Mutating a minibinder against a bacterial DUF4258 domain-containing protein

How does a binder hold a surface where charged side chains lie among nonpolar ones? Covering nonpolar groups is generally favorable, but taking water away from a charge is costly unless a partner replaces it. This site on a bacterial DUF4258 domain-containing protein poses that problem to a helical minibinder of 80 residues. All structures and outcomes here are computed predictions, not measurements.

Target sequence: MEIYFSRHAKRQMKWRKIAEGEVKNTILYPEKIEDSIKGRRNAFKHIGQKWLKVTFVQENDKIIVVTAIDKNK

Starting binder sequence: EDRRINRLFNLFIKRYGKKYGKKKILKYRDEIIDEAYDELGEDEKGKGKLSDEQIINIFKAAFLMSVKVERREKLKKLNQ

Predicted complex (target, then binder):
């Protein structure tokens, strides 16, 4: 399973101070998953002081990260 | 670009807040804004331009899709 980050996702993650490792952890070991629009899914996990919401779409063995947000901010 | 998206989201709330409910629009803010960025970033060269009204229409579509997704999820839980 390969996890890809769009240029936009990387830009927002940098701006929001979210590391790629935190996003990958949330996708692989989520505390909660829900459906979103356009076949996207939201994965949630507490990592340190962050409550991450990671939005992604899965295409076979590929996961494409759309965004990541720290809901505690 | 980030300033533009934020300004247009505020305009969306101002225009449609009474019709759709400001609180409900804010509930789906992440999905609405994410969809706009997704549409703006699809051009490999980064040259695609959407008008303000096109972005507002994207917000509207994303809001309505979010409402539909939430209703579907609530129905699944009631039927458990």
């Amino acid at each position: 399973m390969e996890i890809y980050f769009s240029r936009h996702a990387k830009r927002q993650m940098k701006w929001r101070k979210i590391a790629e490792g935190e996003v990958k952890n949330t996708i692989l070991y989520p505390e909660k998953i829900e459906d979103s629009i356009k076949g996207r899914r939201n994965a949630f996990k507490h990592i340190g002081q962050k409550w991450l919401k990671v939005t992604f779409v899965q295409e076979n063995d590929k996961i494409i990260v759309v965004t990541a947000i720290d809901k505690n901010k | 670009e980030d300033r533009r998206i934020n300004r247009l989201f505020n305009l969306f709330i101002k225009r449609y807040g009474k019709k759709y409910g400001k609180k409900k629009i804010l509930k789906y803010r992440d999905e609405i804004i994410d969809e706009a960025y997704d549409e703006l970033g699809e051009d490999e060269k980064g040259k695609g331009k959407l008008s303000d009204e096109q972005i507002i229409n994207i917000f509207k579509a994303a809001f309505l899709m979010s409402v539909k997704v939430e209703r579907r999820e609530k129905l699944k839980k009631l039927n458990q």

Mutations are always in the binder. Each mutant is made from and compared with the current lead, initially the starting design.

Does D30M weaken or strengthen the predicted grip? It weakens it. Binder D30, in helix 2, rests against target I69, whereas the mutant cannot be placed reliably. Methionine might suit an isoleucine neighbor, so the loss suggests that aspartate's charge or small size matters.

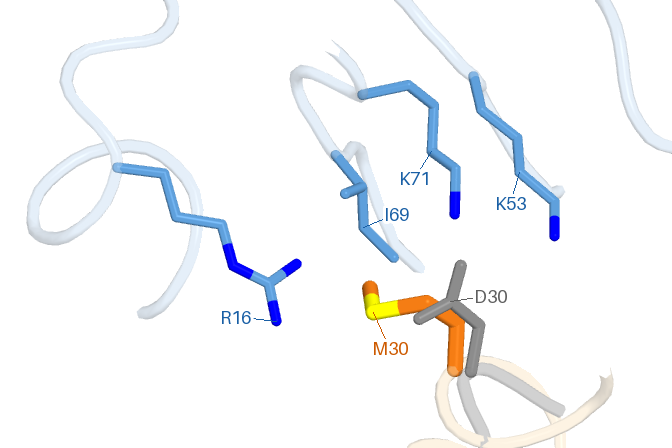
D30M laid onto the earlier pose, with the old side chain gray, the new one orange, and target R16, K53, I69 and K71 blue. Dashes in these pictures mark polar contacts in a single prediction; some don't hold up in repeat predictions, and the text doesn't count them.

Which is predicted to bind more strongly, D34F or the current lead? The lead is. Binder D34, in helix 2, touches and hydrogen-bonds to T67 on a target strand. Phenylalanine cannot make that bond and may be too bulky, though the mutant gives no dependable pose to inspect.

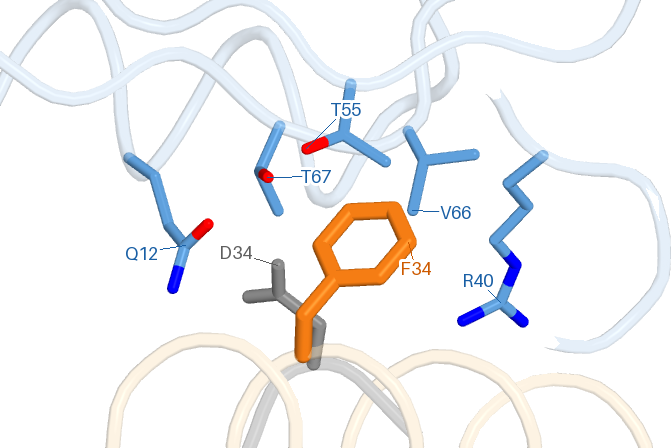
D34F laid onto the earlier pose, with target R40, T55, V66 and T67.

How does E35N/A62F compare with the current lead? It probably underperforms. Binder E35 forms salt bridges with target K38 and R40, while binder A62, in helix 3, has no lasting target contact. The mutant's placement is uncertain, and either the lost charge or the added bulk could be responsible.

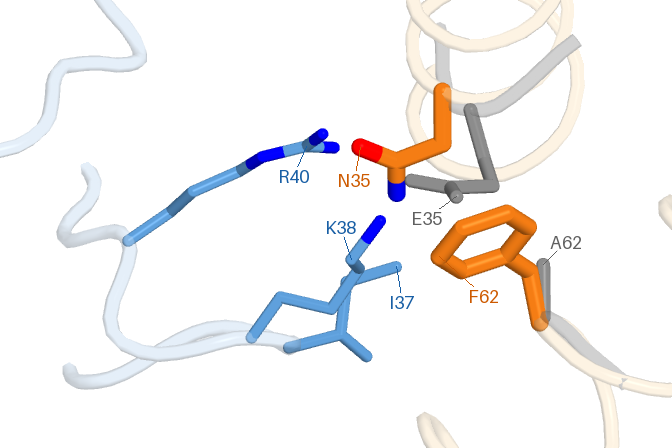
E35N/A62F laid onto the earlier pose, with target I37, K38 and R40.

What happens to predicted binding with D30S/E73V? It goes down. Binder D30 lies against target I69, and binder E73, in helix 3, only grazes target D35. No convincing pose emerges. Another setback on replacing D30 hints that aspartate is useful, but neither mutation is tested alone.

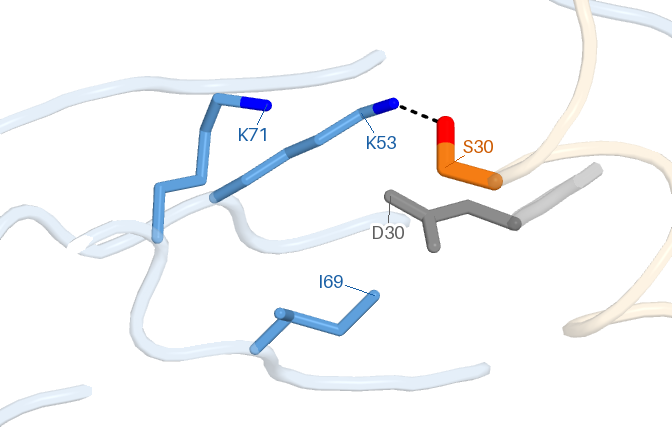
D30S with target K53, I69 and K71.

Is D2E/M65K expected to loosen or tighten the grip? It loosens it. Binder D2, in helix 1, pairs with target R11 and leans on target W15, while binder M65, in helix 3, covers target I37. The mutant's position is unresolved. Lysine may spoil a nonpolar contact, or the longer acid may fit poorly.

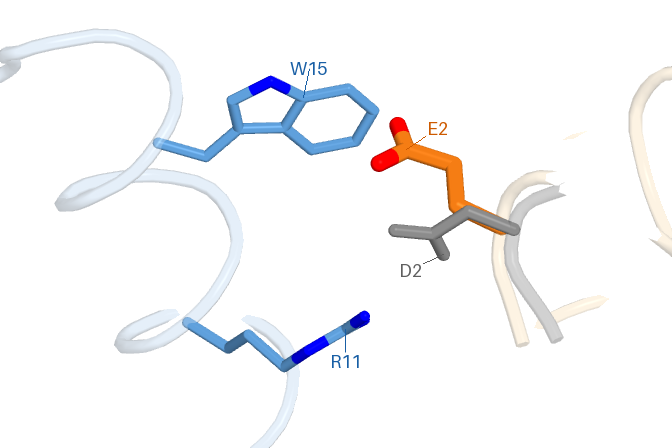
D2E laid onto the earlier pose, with target R11 and W15.

Between V69E and the current lead, which has the stronger modelled binding? The lead does. Binder V69, in helix 3, brushes target D35, S36 and I37. The mutant has no trustworthy pose, but a new acid near target D35 would plausibly be repelled.

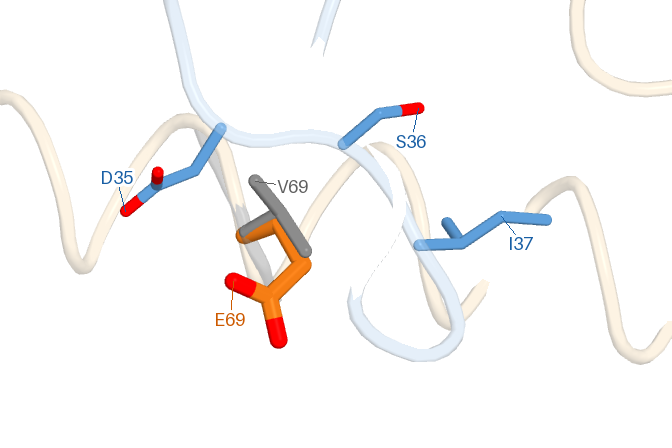
V69E laid onto the earlier pose, with target D35, S36 and I37.

How does Y37N fare against the current lead? It probably does worse. Binder Y37, in helix 2, lies against H8 on a target helix. The small amide of asparagine presumably cannot replace the ring's broad surface, although the mutant's own contacts are uncertain.

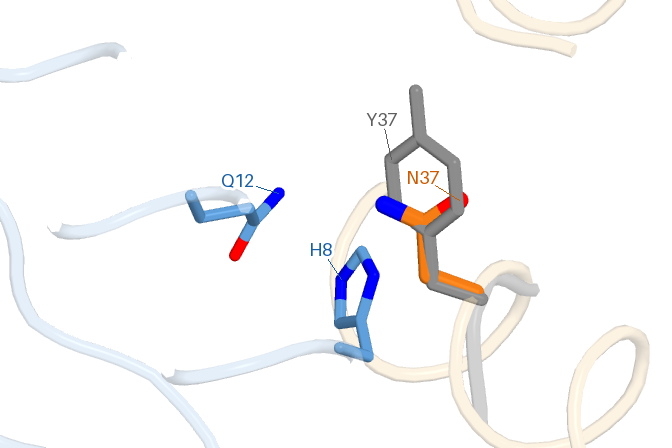
Y37N laid onto the earlier pose, with target H8 and Q12.

What does E39Q do to predicted binding? It raises it greatly, and this mutant becomes the current lead. Binder E39, in helix 2, forms a salt bridge with target K38, whereas Q39 keeps no regular target contact. Elsewhere, binder E73 settles against target D35. These contacts do not readily explain so large a gain. One possibility is that removing a charge eases repulsion among the crowded acids of helix 2.

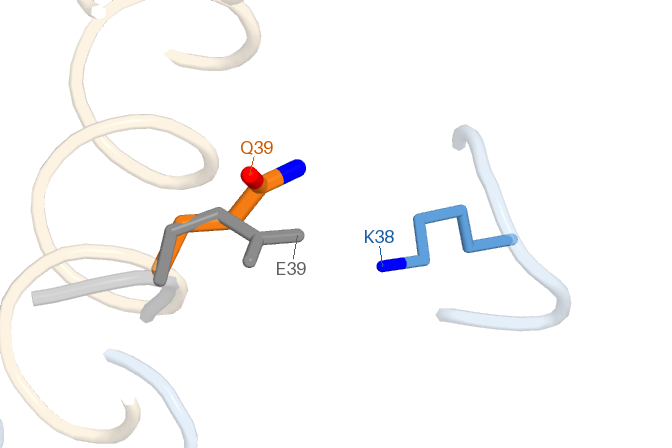
E39Q with target K38.

Does D34L weaken or strengthen the modelled grip? It strengthens it, and the mutation is carried forward. In the lead, binder D34 only rests on target T67, while leucine reaches across target R40, T55, V66 and T67. This strand surface seems to welcome a branched aliphatic side chain, though it did not accept phenylalanine in the starting design.

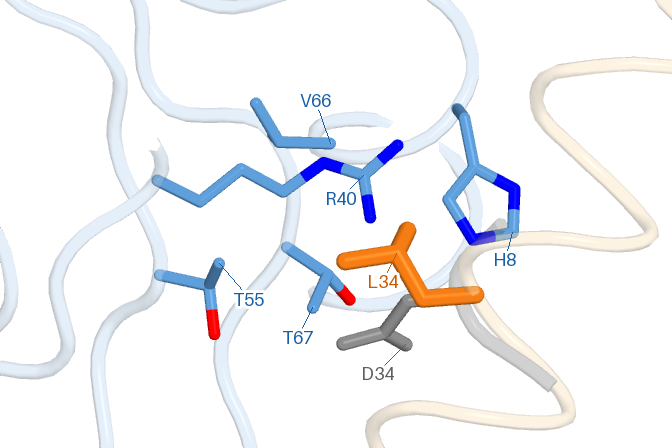
D34L with target R40, T55, V66 and T67.

Which ranks higher in predicted binding, D38F or the current lead? The lead does, by a wide margin. Binder D38, in helix 2, makes a salt bridge with target R40. Phenylalanine hardly meets that arginine, and the binder shifts position, suggesting that a large nonpolar ring is a poor substitute for a small polar partner.

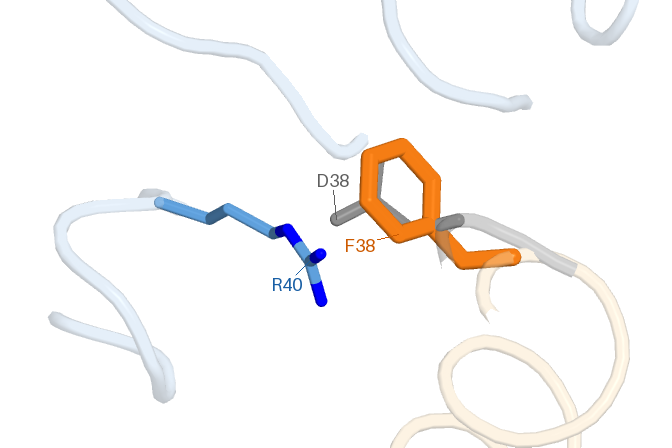
D38F with target R40.

How does L34Y/K45Q measure up to the current lead? It probably falls far short. Binder Y34 retains leucine's contacts with target R40, V66 and T67 but loses target T55. Binder position 45, in a loop, has no persistent target contact before or after. Together with D34F, this points toward a poor aromatic fit at 34, though K45Q may contribute.

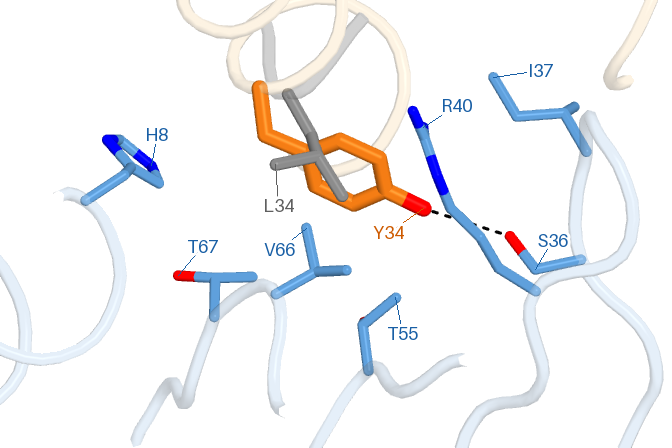
L34Y with target R40, T55, V66 and T67.

What happens to computed binding in the A61N mutant? It stays about the same, and the current lead is kept. Neither alanine nor asparagine at this helix 3 position steadily engages the target, which may be why the swap is tolerated.

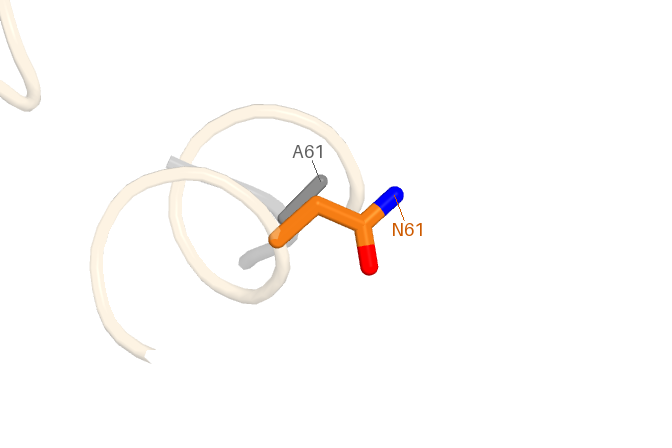
A61N, with no target residue close enough to be drawn.

Is L34D/V69L predicted to weaken or strengthen the hold? It weakens it sharply. Binder D34 keeps only target T67 from leucine's patch, and binder L69 touches target S36 and I37 but gives up target D35. Binder E73 also loses its contact with target D35, as does binder K76, which had formed a salt bridge. Reversing D34L probably costs something, but the blame cannot be divided.

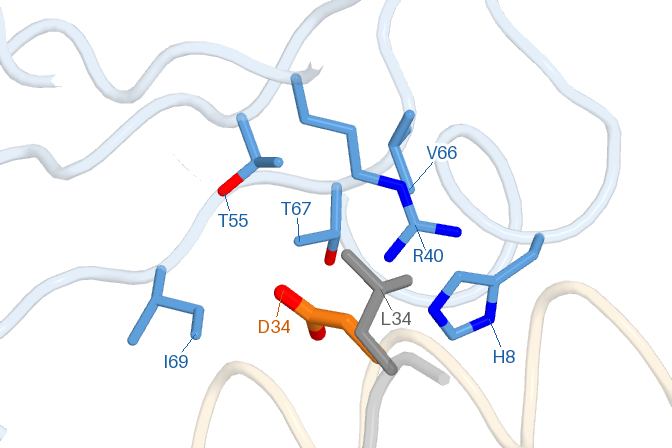
L34D with target R40, T55, V66 and T67.

Which is expected to bind more tightly, D38I/V69E or the current lead? The lead is, by far. There, binder D38 pairs with target R40, and binder V69 now sits against target D35, S36 and I37. The mutant finds no reliable placement. Isoleucine offers arginine no polar partner, and V69E alone was harmful earlier, so both may contribute.

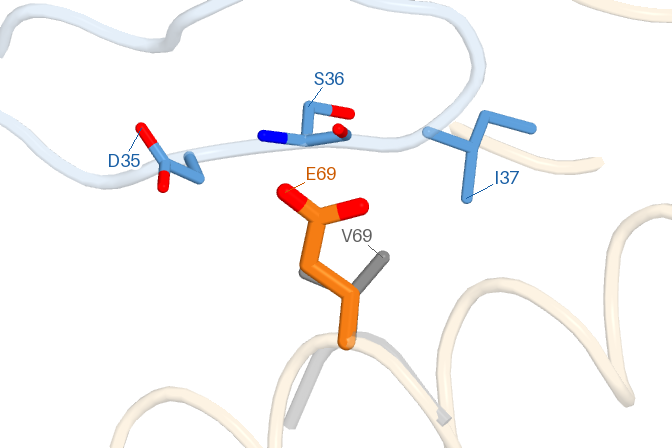
V69E laid onto the earlier pose, with target D35, S36 and I37.

How does E31Y perform relative to the current lead? It probably does much worse. Binder E31, in helix 2, forms a salt bridge with target K53 and a hydrogen bond with target N42, despite lying near the like charge of target E34. The mutant's pose is unclear. Losing those partners or adding bulk apparently outweighs any relief from repulsion.

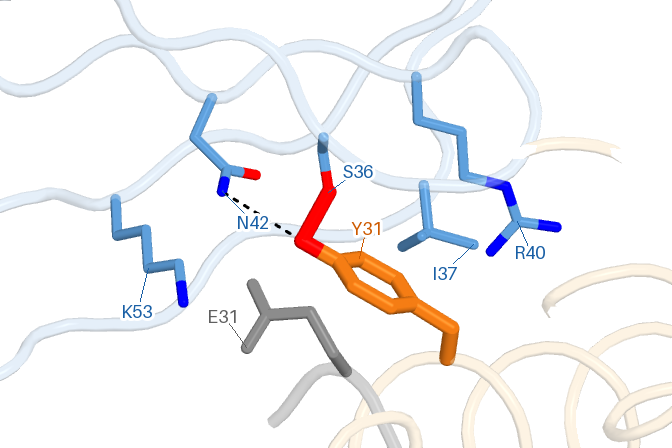
E31Y with target R40, N42 and K53.

Where does predicted binding go with D38S/E73S? It goes up, and both mutations are carried forward. Binder S38 trades the salt bridge with target R40 for a hydrogen bond. Binder S73 only skims target D35, where glutamate had pressed one negative charge against another. Easing that repulsion while keeping a partner for the arginine is a plausible reason, but neither mutation can be credited alone.

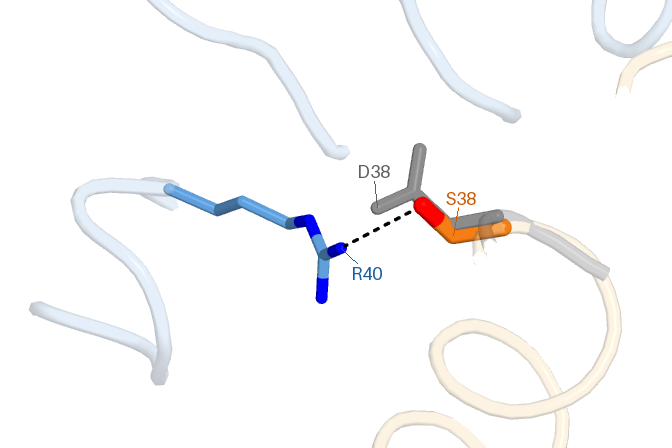
D38S with target R40.

The best design overall is D34L/D38S/E39Q/E73S, which is predicted to bind far better than the start and has a confidently modelled interface.

Final binder sequence: EDRRINRLFNLFIKRYGKKYGKKKILKYRDEIILEAYSQLGEDEKGKGKLSDEQIINIFKAAFLMSVKVERRSKLKKLNQ

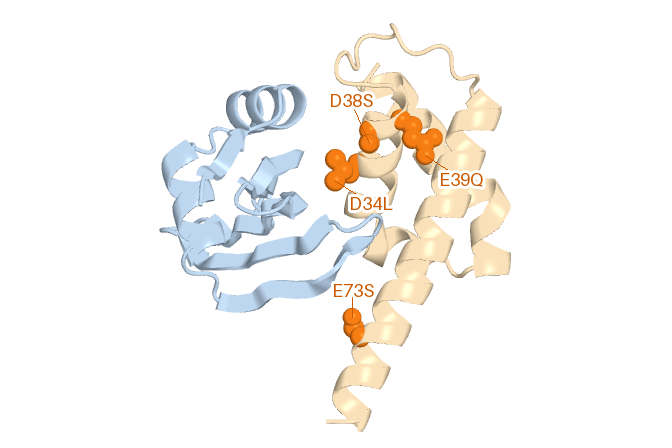
The whole final complex, with the target pale blue, the binder pale orange, and side chains that differ from the start as orange spheres.

What, then, does this target want? The predictions favor an interface carried mainly by binder helix 2, with leucine at 34 lying across target R40, T55, V66 and T67. Around it they favor acids with basic partners: in the final model, binder D30 pairs with target K53 and K71, binder E31 with target K53, and binder E35 with target K38 and R40. They also favor tyrosine at binder 37 against target H8, a small polar side chain at binder 38 for target R40, and neutral glutamine over glutamate at binder 39.

On helix 3, the favored design keeps nonpolar binder M65 and V69 against target I37 and has uncharged serine at 73, while on helix 1 binder D2 pairs with target R11. The predictions argue against aromatic rings at binder 31, 34 and 38, against an acid at binder 69 beside target D35, and against assuming that every salt bridge is worth keeping.